Biochemist: How does a nanobody grip a site where exposed strand backbone and hydrophobic side chains lie among acids and lysines? Burying those charges without partners is costly.

The target is bacterial large ribosomal subunit protein bL21: MYAVVDIKGFQYKCEAGKSLVIPRVAEAEVGDKIVFENVLLISENGAAQVGQPTVKGAKVETTVIAHGKGDKVIHYRKYRRKGFQKKKGHRQPFTEVEVTAITK

The starting nanobody is: EVQLVESGGGLVQPGGSLRLSCAASGRTSDIALMAWFRQAPGQEREFVAGIAWYIGIILYADSVRGRFTNSRDNSKNTLYLQMNSLRAEDTAVYYCAAGRPSRGGGLKSLESYDYWGQGTLVTVSS

Predicted complex (target, then binder):
Amino acid sequence: MYAVVDIKGFQYKCEAGKSLVIPRVAEAEVGDKIVFENVLLISENGAAQVGQPTVKGAKVETTVIAHGKGDKVIHYRKYRRKGFQKKKGHRQPFTEVEVTAITK
Amino acid sequence: EVQLVESGGGLVQPGGSLRLSCAASGRTSDIALMAWFRQAPGQEREFVAGIAWYIGIILYADSVRGRFTNSRDNSKNTLYLQMNSLRAEDTAVYYCAAGRPSRGGGLKSLESYDYWGQGTLVTVSS
């Protein structure tokens, strides 16, 4: 079973027991247990429940593992610059979360 | 410019349930965060549960996680707190708070919130 959530304009596949790196969530701290409500679909055993625009009552529970800045890129943006380096210290802020449960 | 009105407090026995409501009115398009805080006599205000409104994330204090459920009704600009399995230590005045996007800060920080309700008393007593 997996869910797809919308987080800050990007879609992420979420599965219990797996982690993902997302854009920095400044609203939470490491160790916080946060719940995502913007679930776009849930897929279980080849059957999908698709939201309009979200699946009502669906939630993805996570634990914040880390915040940081770095080169971890989970999505490629369509207009990624090539051949240029950012100034030292200008890295993409990120948050790593572990998915603990998917509720429908 | 934003007004917050809490309701639903009262007296309940341990193990019981209450549902608090916080209705927001006025310039509600300015709200980015909404949360419940509580204050027991002689204690500092503490975070209970909060929502980052546009992102759709929910955070709970560890002491209430699994017992309290935060939810919202966007059409009514209303934040709800369903409180189950209530304990004596949950006795407090519960405050609804709302913060603008320009404030910055996290859900648990008092300084993230510009607007506060009057509070509603919850008493859990045997």

Structural biologist: Its CDR2 pairs with a target strand, while CDR3 meets an acidic loop. All structures and binding outcomes here are computed, not measured. Each swap is in the binder, and each mutant is compared with the parent, the best design so far.

Biochemist: Leu107 in CDR3 rests against target Glu27, and their backbones hydrogen-bond. Would Leu107Val be expected to raise or lower binding?

Structural biologist: Lower it sharply, most likely. No reliable pose emerges, so I can only suspect that shorter, beta-branched valine fits this loop badly.

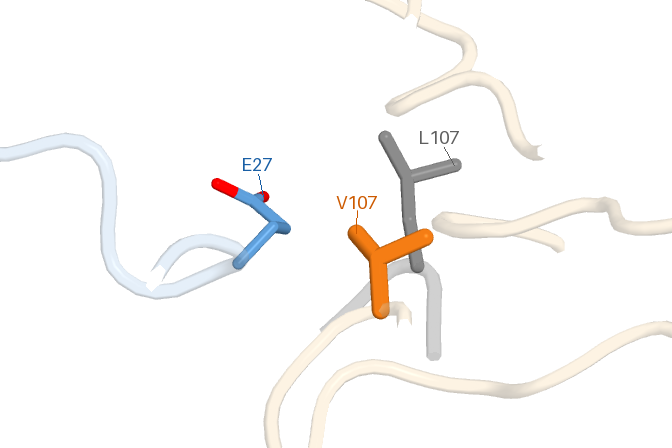
Leu107Val beside target Glu27, with the old side chain gray, the new one orange and the target blue. Here and below, any dashes link polar atoms that lie close in one sampled model; a bond that most other predictions lack is treated as absent in the text.

Biochemist: Leu59 in CDR2 touches target Asp32 and Ile34. Does Leu59Ile bind less well than the parent?

Structural biologist: Yes, less well, by prediction. Its placement is uncertain, but since the residues are isomers, shape probably matters here.

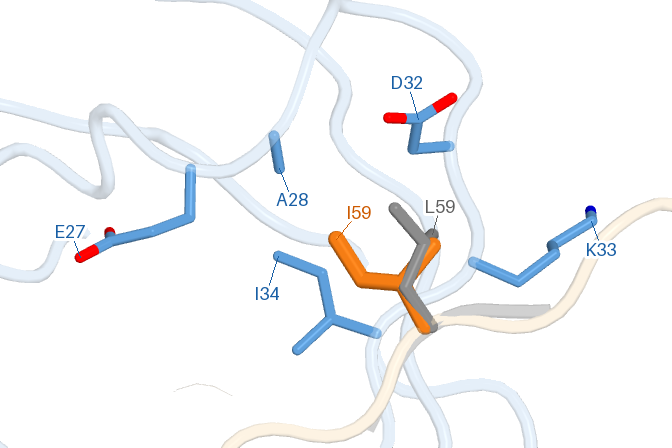
Leu59Ile with target Asp32, Lys33 and Ile34.

Biochemist: Tyr54 in CDR2 has no consistent target contact. How does Tyr54Leu look?

Structural biologist: Promising: predicted binding improves, and this becomes the parent. Leucine has no steady partner either, so contacts don't explain the gain.

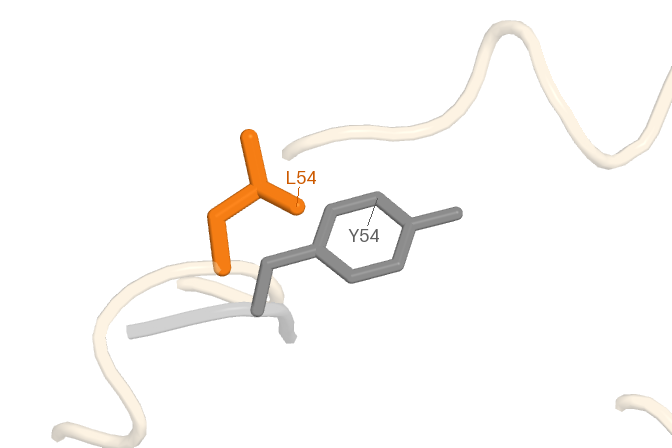
Tyr54Leu, with no target residue close enough to show.

Biochemist: Gly56 in CDR2 shares a backbone hydrogen bond with target Glu37. Which binds more tightly, Gly56Arg or the parent?

Structural biologist: The parent, in the models. Arginine keeps that bond, and also touches and hydrogen-bonds to target Asn38, leaving the loss unexplained.

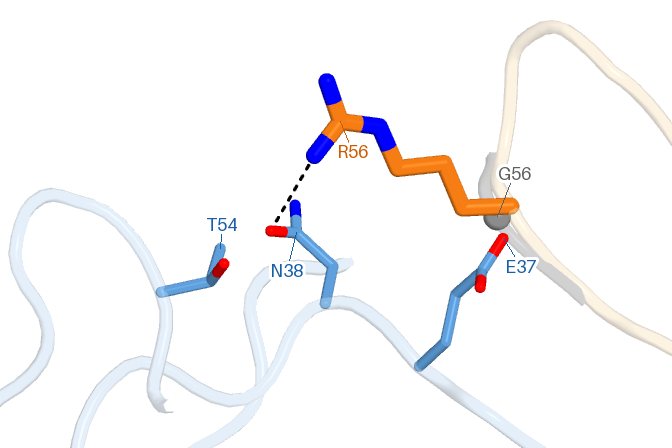
Gly56Arg with target Glu37, Asn38 and Thr54.

Biochemist: Ala52 in CDR2 contacts target Glu27, and Gly106 in CDR3 grazes target Ala26 and Glu27. Is binding up, down or flat with Ala52Ile/Gly106Ala?

Structural biologist: Up, as computed, and both swaps stay. Ile52 still meets Glu27, while Ala106 skims target Glu27 and Glu29. Binder Ile57 gains contact with target Val25 and Ile34, and binder Ile55 a backbone hydrogen bond to target Asn38. CDR2 may sit more snugly, but neither swap can take sole credit.

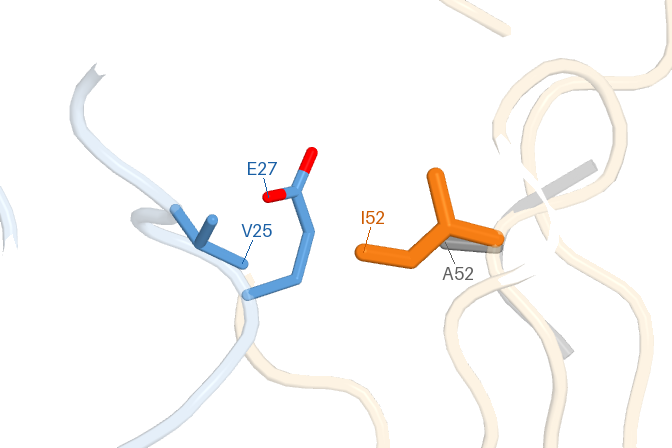
Ala52Ile with target Val25 and Glu27.

Biochemist: Gly105 in CDR3 just brushes target Glu27. Should Gly105Asp raise or lower binding?

Structural biologist: A large drop is predicted, with no dependable pose. Another acid near this acidic loop may be repelled, or glycine's flexibility may be needed.

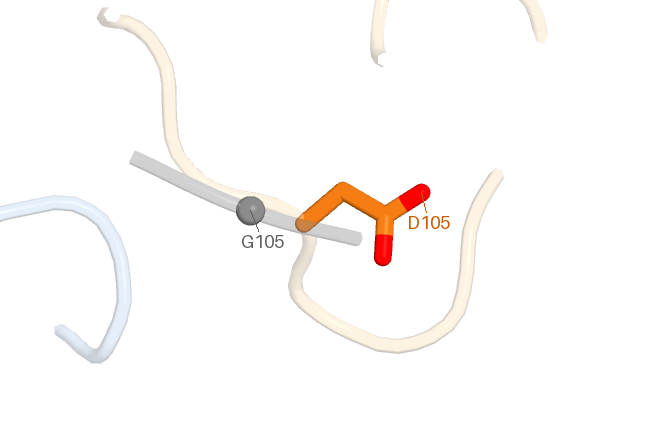
Gly105Asp, with no target residue close enough to show.

Biochemist: Gly56 still bonds to the backbone of target Glu37. Does Gly56Arg bind less well than the present parent?

Structural biologist: No, it is predicted to bind better, and it is kept. Arginine now forms a salt bridge with Glu37 in place of the backbone bond. Since this same swap hurts without Ala52Ile/Gly106Ala, that pair probably changes how arginine is presented.

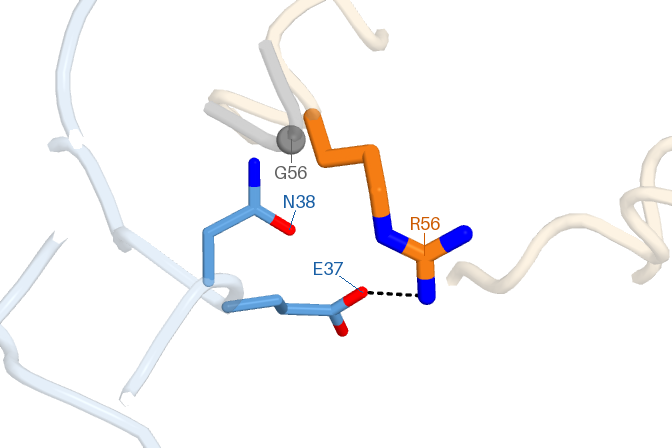
Gly56Arg with target Glu37 and Asn38.

Biochemist: Gly105 lightly touches target Glu27, and Ala106 both Glu27 and Glu29. How does Gly105Gln/Ala106Ser look?

Structural biologist: Poor; modelled binding deteriorates, although Ser106 hydrogen-bonds to Glu29. Gln105 only grazes target Ala26 and Glu27. Losing glycine could explain both setbacks at 105, but this mutant doesn't separate its two swaps.

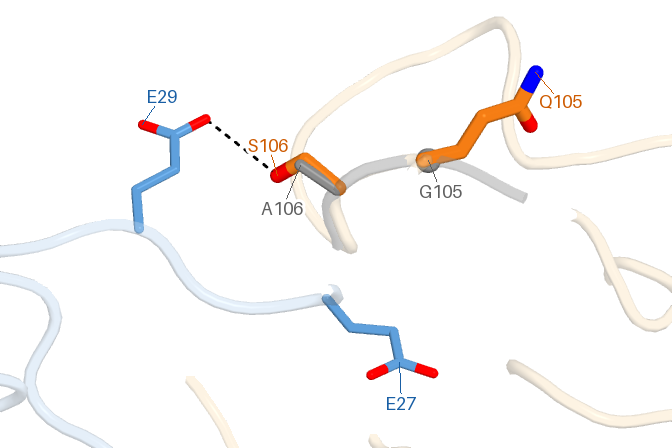
Gly105Gln/Ala106Ser with target Glu27 and Glu29.

Biochemist: Leu107 holds target Glu27 through packing and a backbone bond. Which binds more tightly, Leu107Met or the parent?

Structural biologist: Neither; the predictions look equivalent, so the parent stays. Methionine preserves both interactions, and binder Leu33, Leu59 and Ala106 gain packing against target Glu27, Lys33 and Glu29, respectively. Unlike valine, it is long and lacks a beta branch, which may let it stand in for leucine.

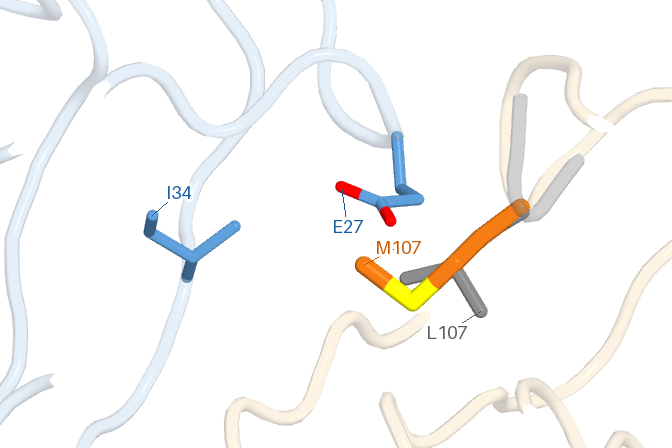
Leu107Met with target Glu27 and Ile34.

Biochemist: Ile58 in CDR2 pairs its backbone with target Val35 and leans on target Glu37. Up, down or flat for Ile58Phe?

Structural biologist: Flat, by prediction, so it isn't kept. Both contacts survive, though binder Leu107 loses its packing on target Glu27. A backbone bond can plausibly accommodate different hydrophobic side chains.

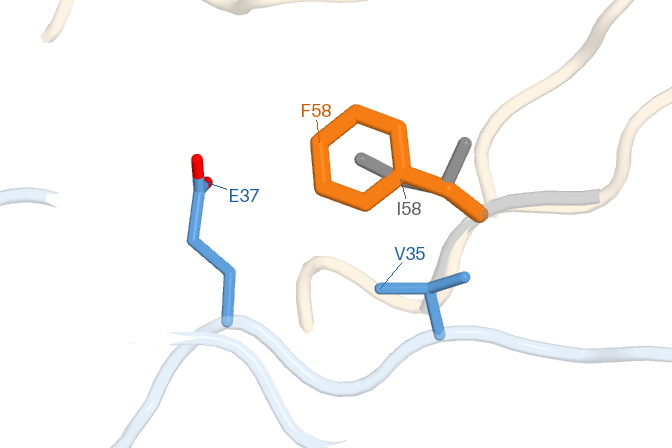
Ile58Phe with target Val35 and Glu37.

Biochemist: Leu33 in CDR1 hardly reaches target Glu27, while Lys108 in CDR3 forms salt bridges with target Glu29 and Asp32. Would Leu33Ile/Lys108Leu raise or lower binding?

Structural biologist: It is expected to lower it greatly, and no convincing pose appears. Removing the charge that pairs with two acids is the likely cause, though Leu33Ile may contribute.

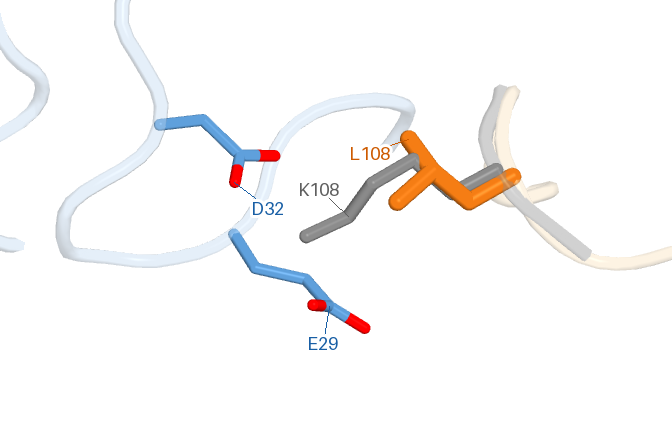
Lys108Leu laid onto the earlier design's pose, with target Glu29 and Asp32.

Biochemist: Ile58 still contacts target Val35 and Glu37. Does Ile58Glu bind less well than the parent?

Structural biologist: Yes, computed binding weakens. Glutamate keeps those contacts and adds a salt bridge to target Lys59, but puts a negative charge beside Glu37. Repulsion probably outweighs the bridge. Binder Leu107 also loses its packing on target Glu27, but that happens harmlessly with phenylalanine.

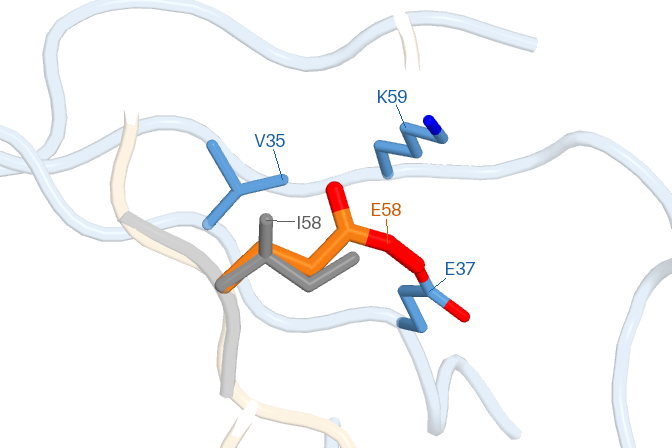
Ile58Glu with target Val35, Glu37 and Lys59.

Biochemist: Ile55 in CDR2 lies against target Lys8. How does Ile55Asp look?

Structural biologist: Promising: predicted binding improves, making this the parent. Aspartate retains the packing and adds a salt bridge to Lys8, while binder Leu33 settles against target Glu27. An acid probably suits this spot because its partner is positive.

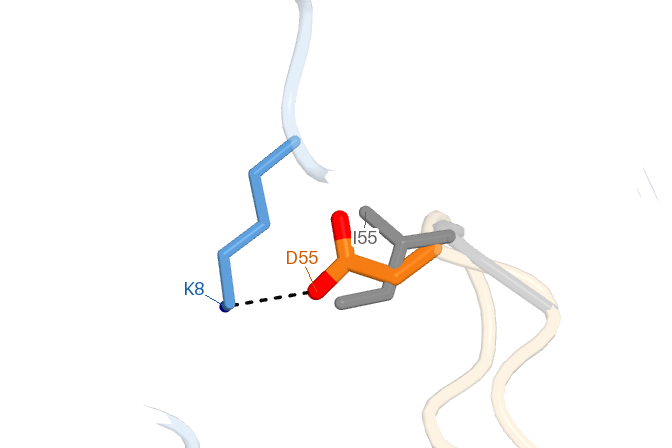
Ile55Asp with target Lys8.

Biochemist: Pro101 in CDR3 makes no lasting target contact. Which binds more tightly, Pro101Arg or the parent?

Structural biologist: Neither, according to the models, so proline stays. Arginine finds no steady partner, suggesting that positive charge needs precise placement to help.

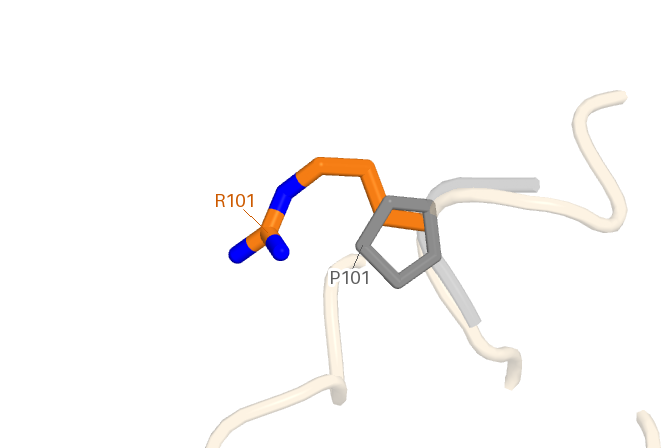
Pro101Arg, with no target residue close enough to show.

Biochemist: Ile52 sits against target Glu27. Up, down or flat for Ile52Gln?

Structural biologist: Down steeply, in the predictions. Glutamine merely grazes target Lys8 and Ala26. Binder Asp55 loses its packing and salt bridge with Lys8, and binder Leu33 its packing on Glu27. New backbone bonds from binder Asp55 and Arg56 to target Asn38 and Glu37 don't compensate. A nonpolar residue here may hold CDR2 in position.

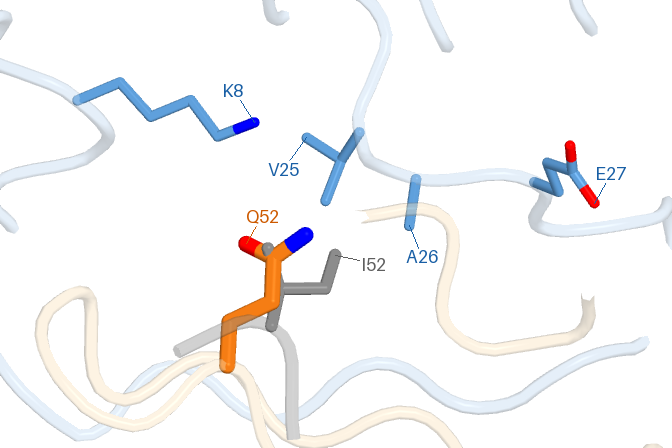
Ile52Gln with target Lys8, Val25, Ala26 and Glu27.

Biochemist: Leu110 in CDR3 has no regular target partner. Would Leu110Glu be expected to raise or lower binding?

Structural biologist: Neither; predicted binding is about unchanged, and the parent stays. Glutamate also lacks a partner, which may explain the tolerance, although binder Leu33 loses its packing on target Glu27.

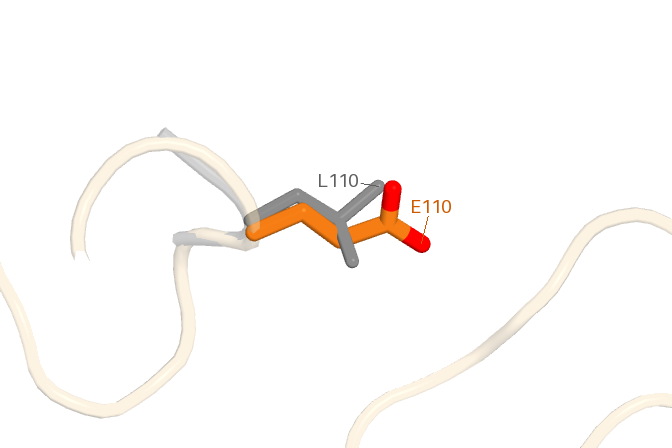
Leu110Glu, with no target residue close enough to show.

Biochemist: Which design comes out best overall?

Structural biologist: The one carrying Ala52Ile/Tyr54Leu/Ile55Asp/Gly56Arg/Gly106Ala. It is predicted to bind far better than the starting nanobody, with a confidently modelled interface.

Its sequence is: EVQLVESGGGLVQPGGSLRLSCAASGRTSDIALMAWFRQAPGQEREFVAGIIWLDRIILYADSVRGRFTNSRDNSKNTLYLQMNSLRAEDTAVYYCAAGRPSRGGALKSLESYDYWGQGTLVTVSS

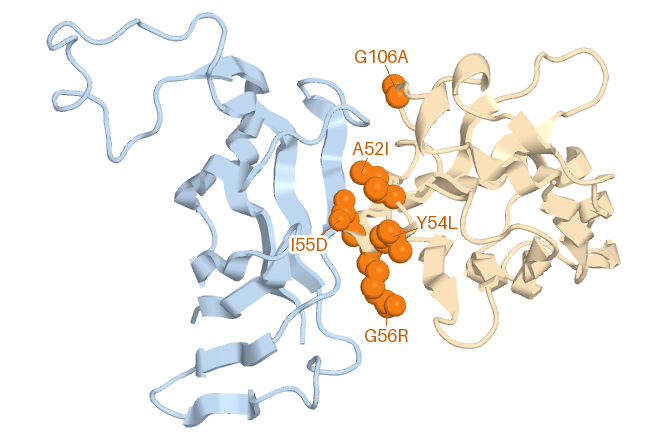
The final complex, with the target pale blue, the binder pale orange and the changed side chains as orange spheres.

Biochemist: So what does this target want from a binder?

Structural biologist: The predictions favor a hydrophobic strand with matched charges around it. Binder Ile58 pairs with the backbone of target Val35, while binder Ile57, Leu59 and Tyr60 cover target Val25 and the strand from Asp32 to Phe36. Around that, they favor an acid at binder 55 for target Lys8, lysine at 108 for target Glu29 and Asp32, and arginine at 56 for target Glu37, which helps only once Ile52 and Ala106 are present.

Near target Glu27, they favor a nonpolar side chain at binder 52, glycine at 105, and leucine or methionine at 107. They disfavor beta branching at 59 and 107, glutamine at 52, and acids at 58 or 105, close to the target's own acids.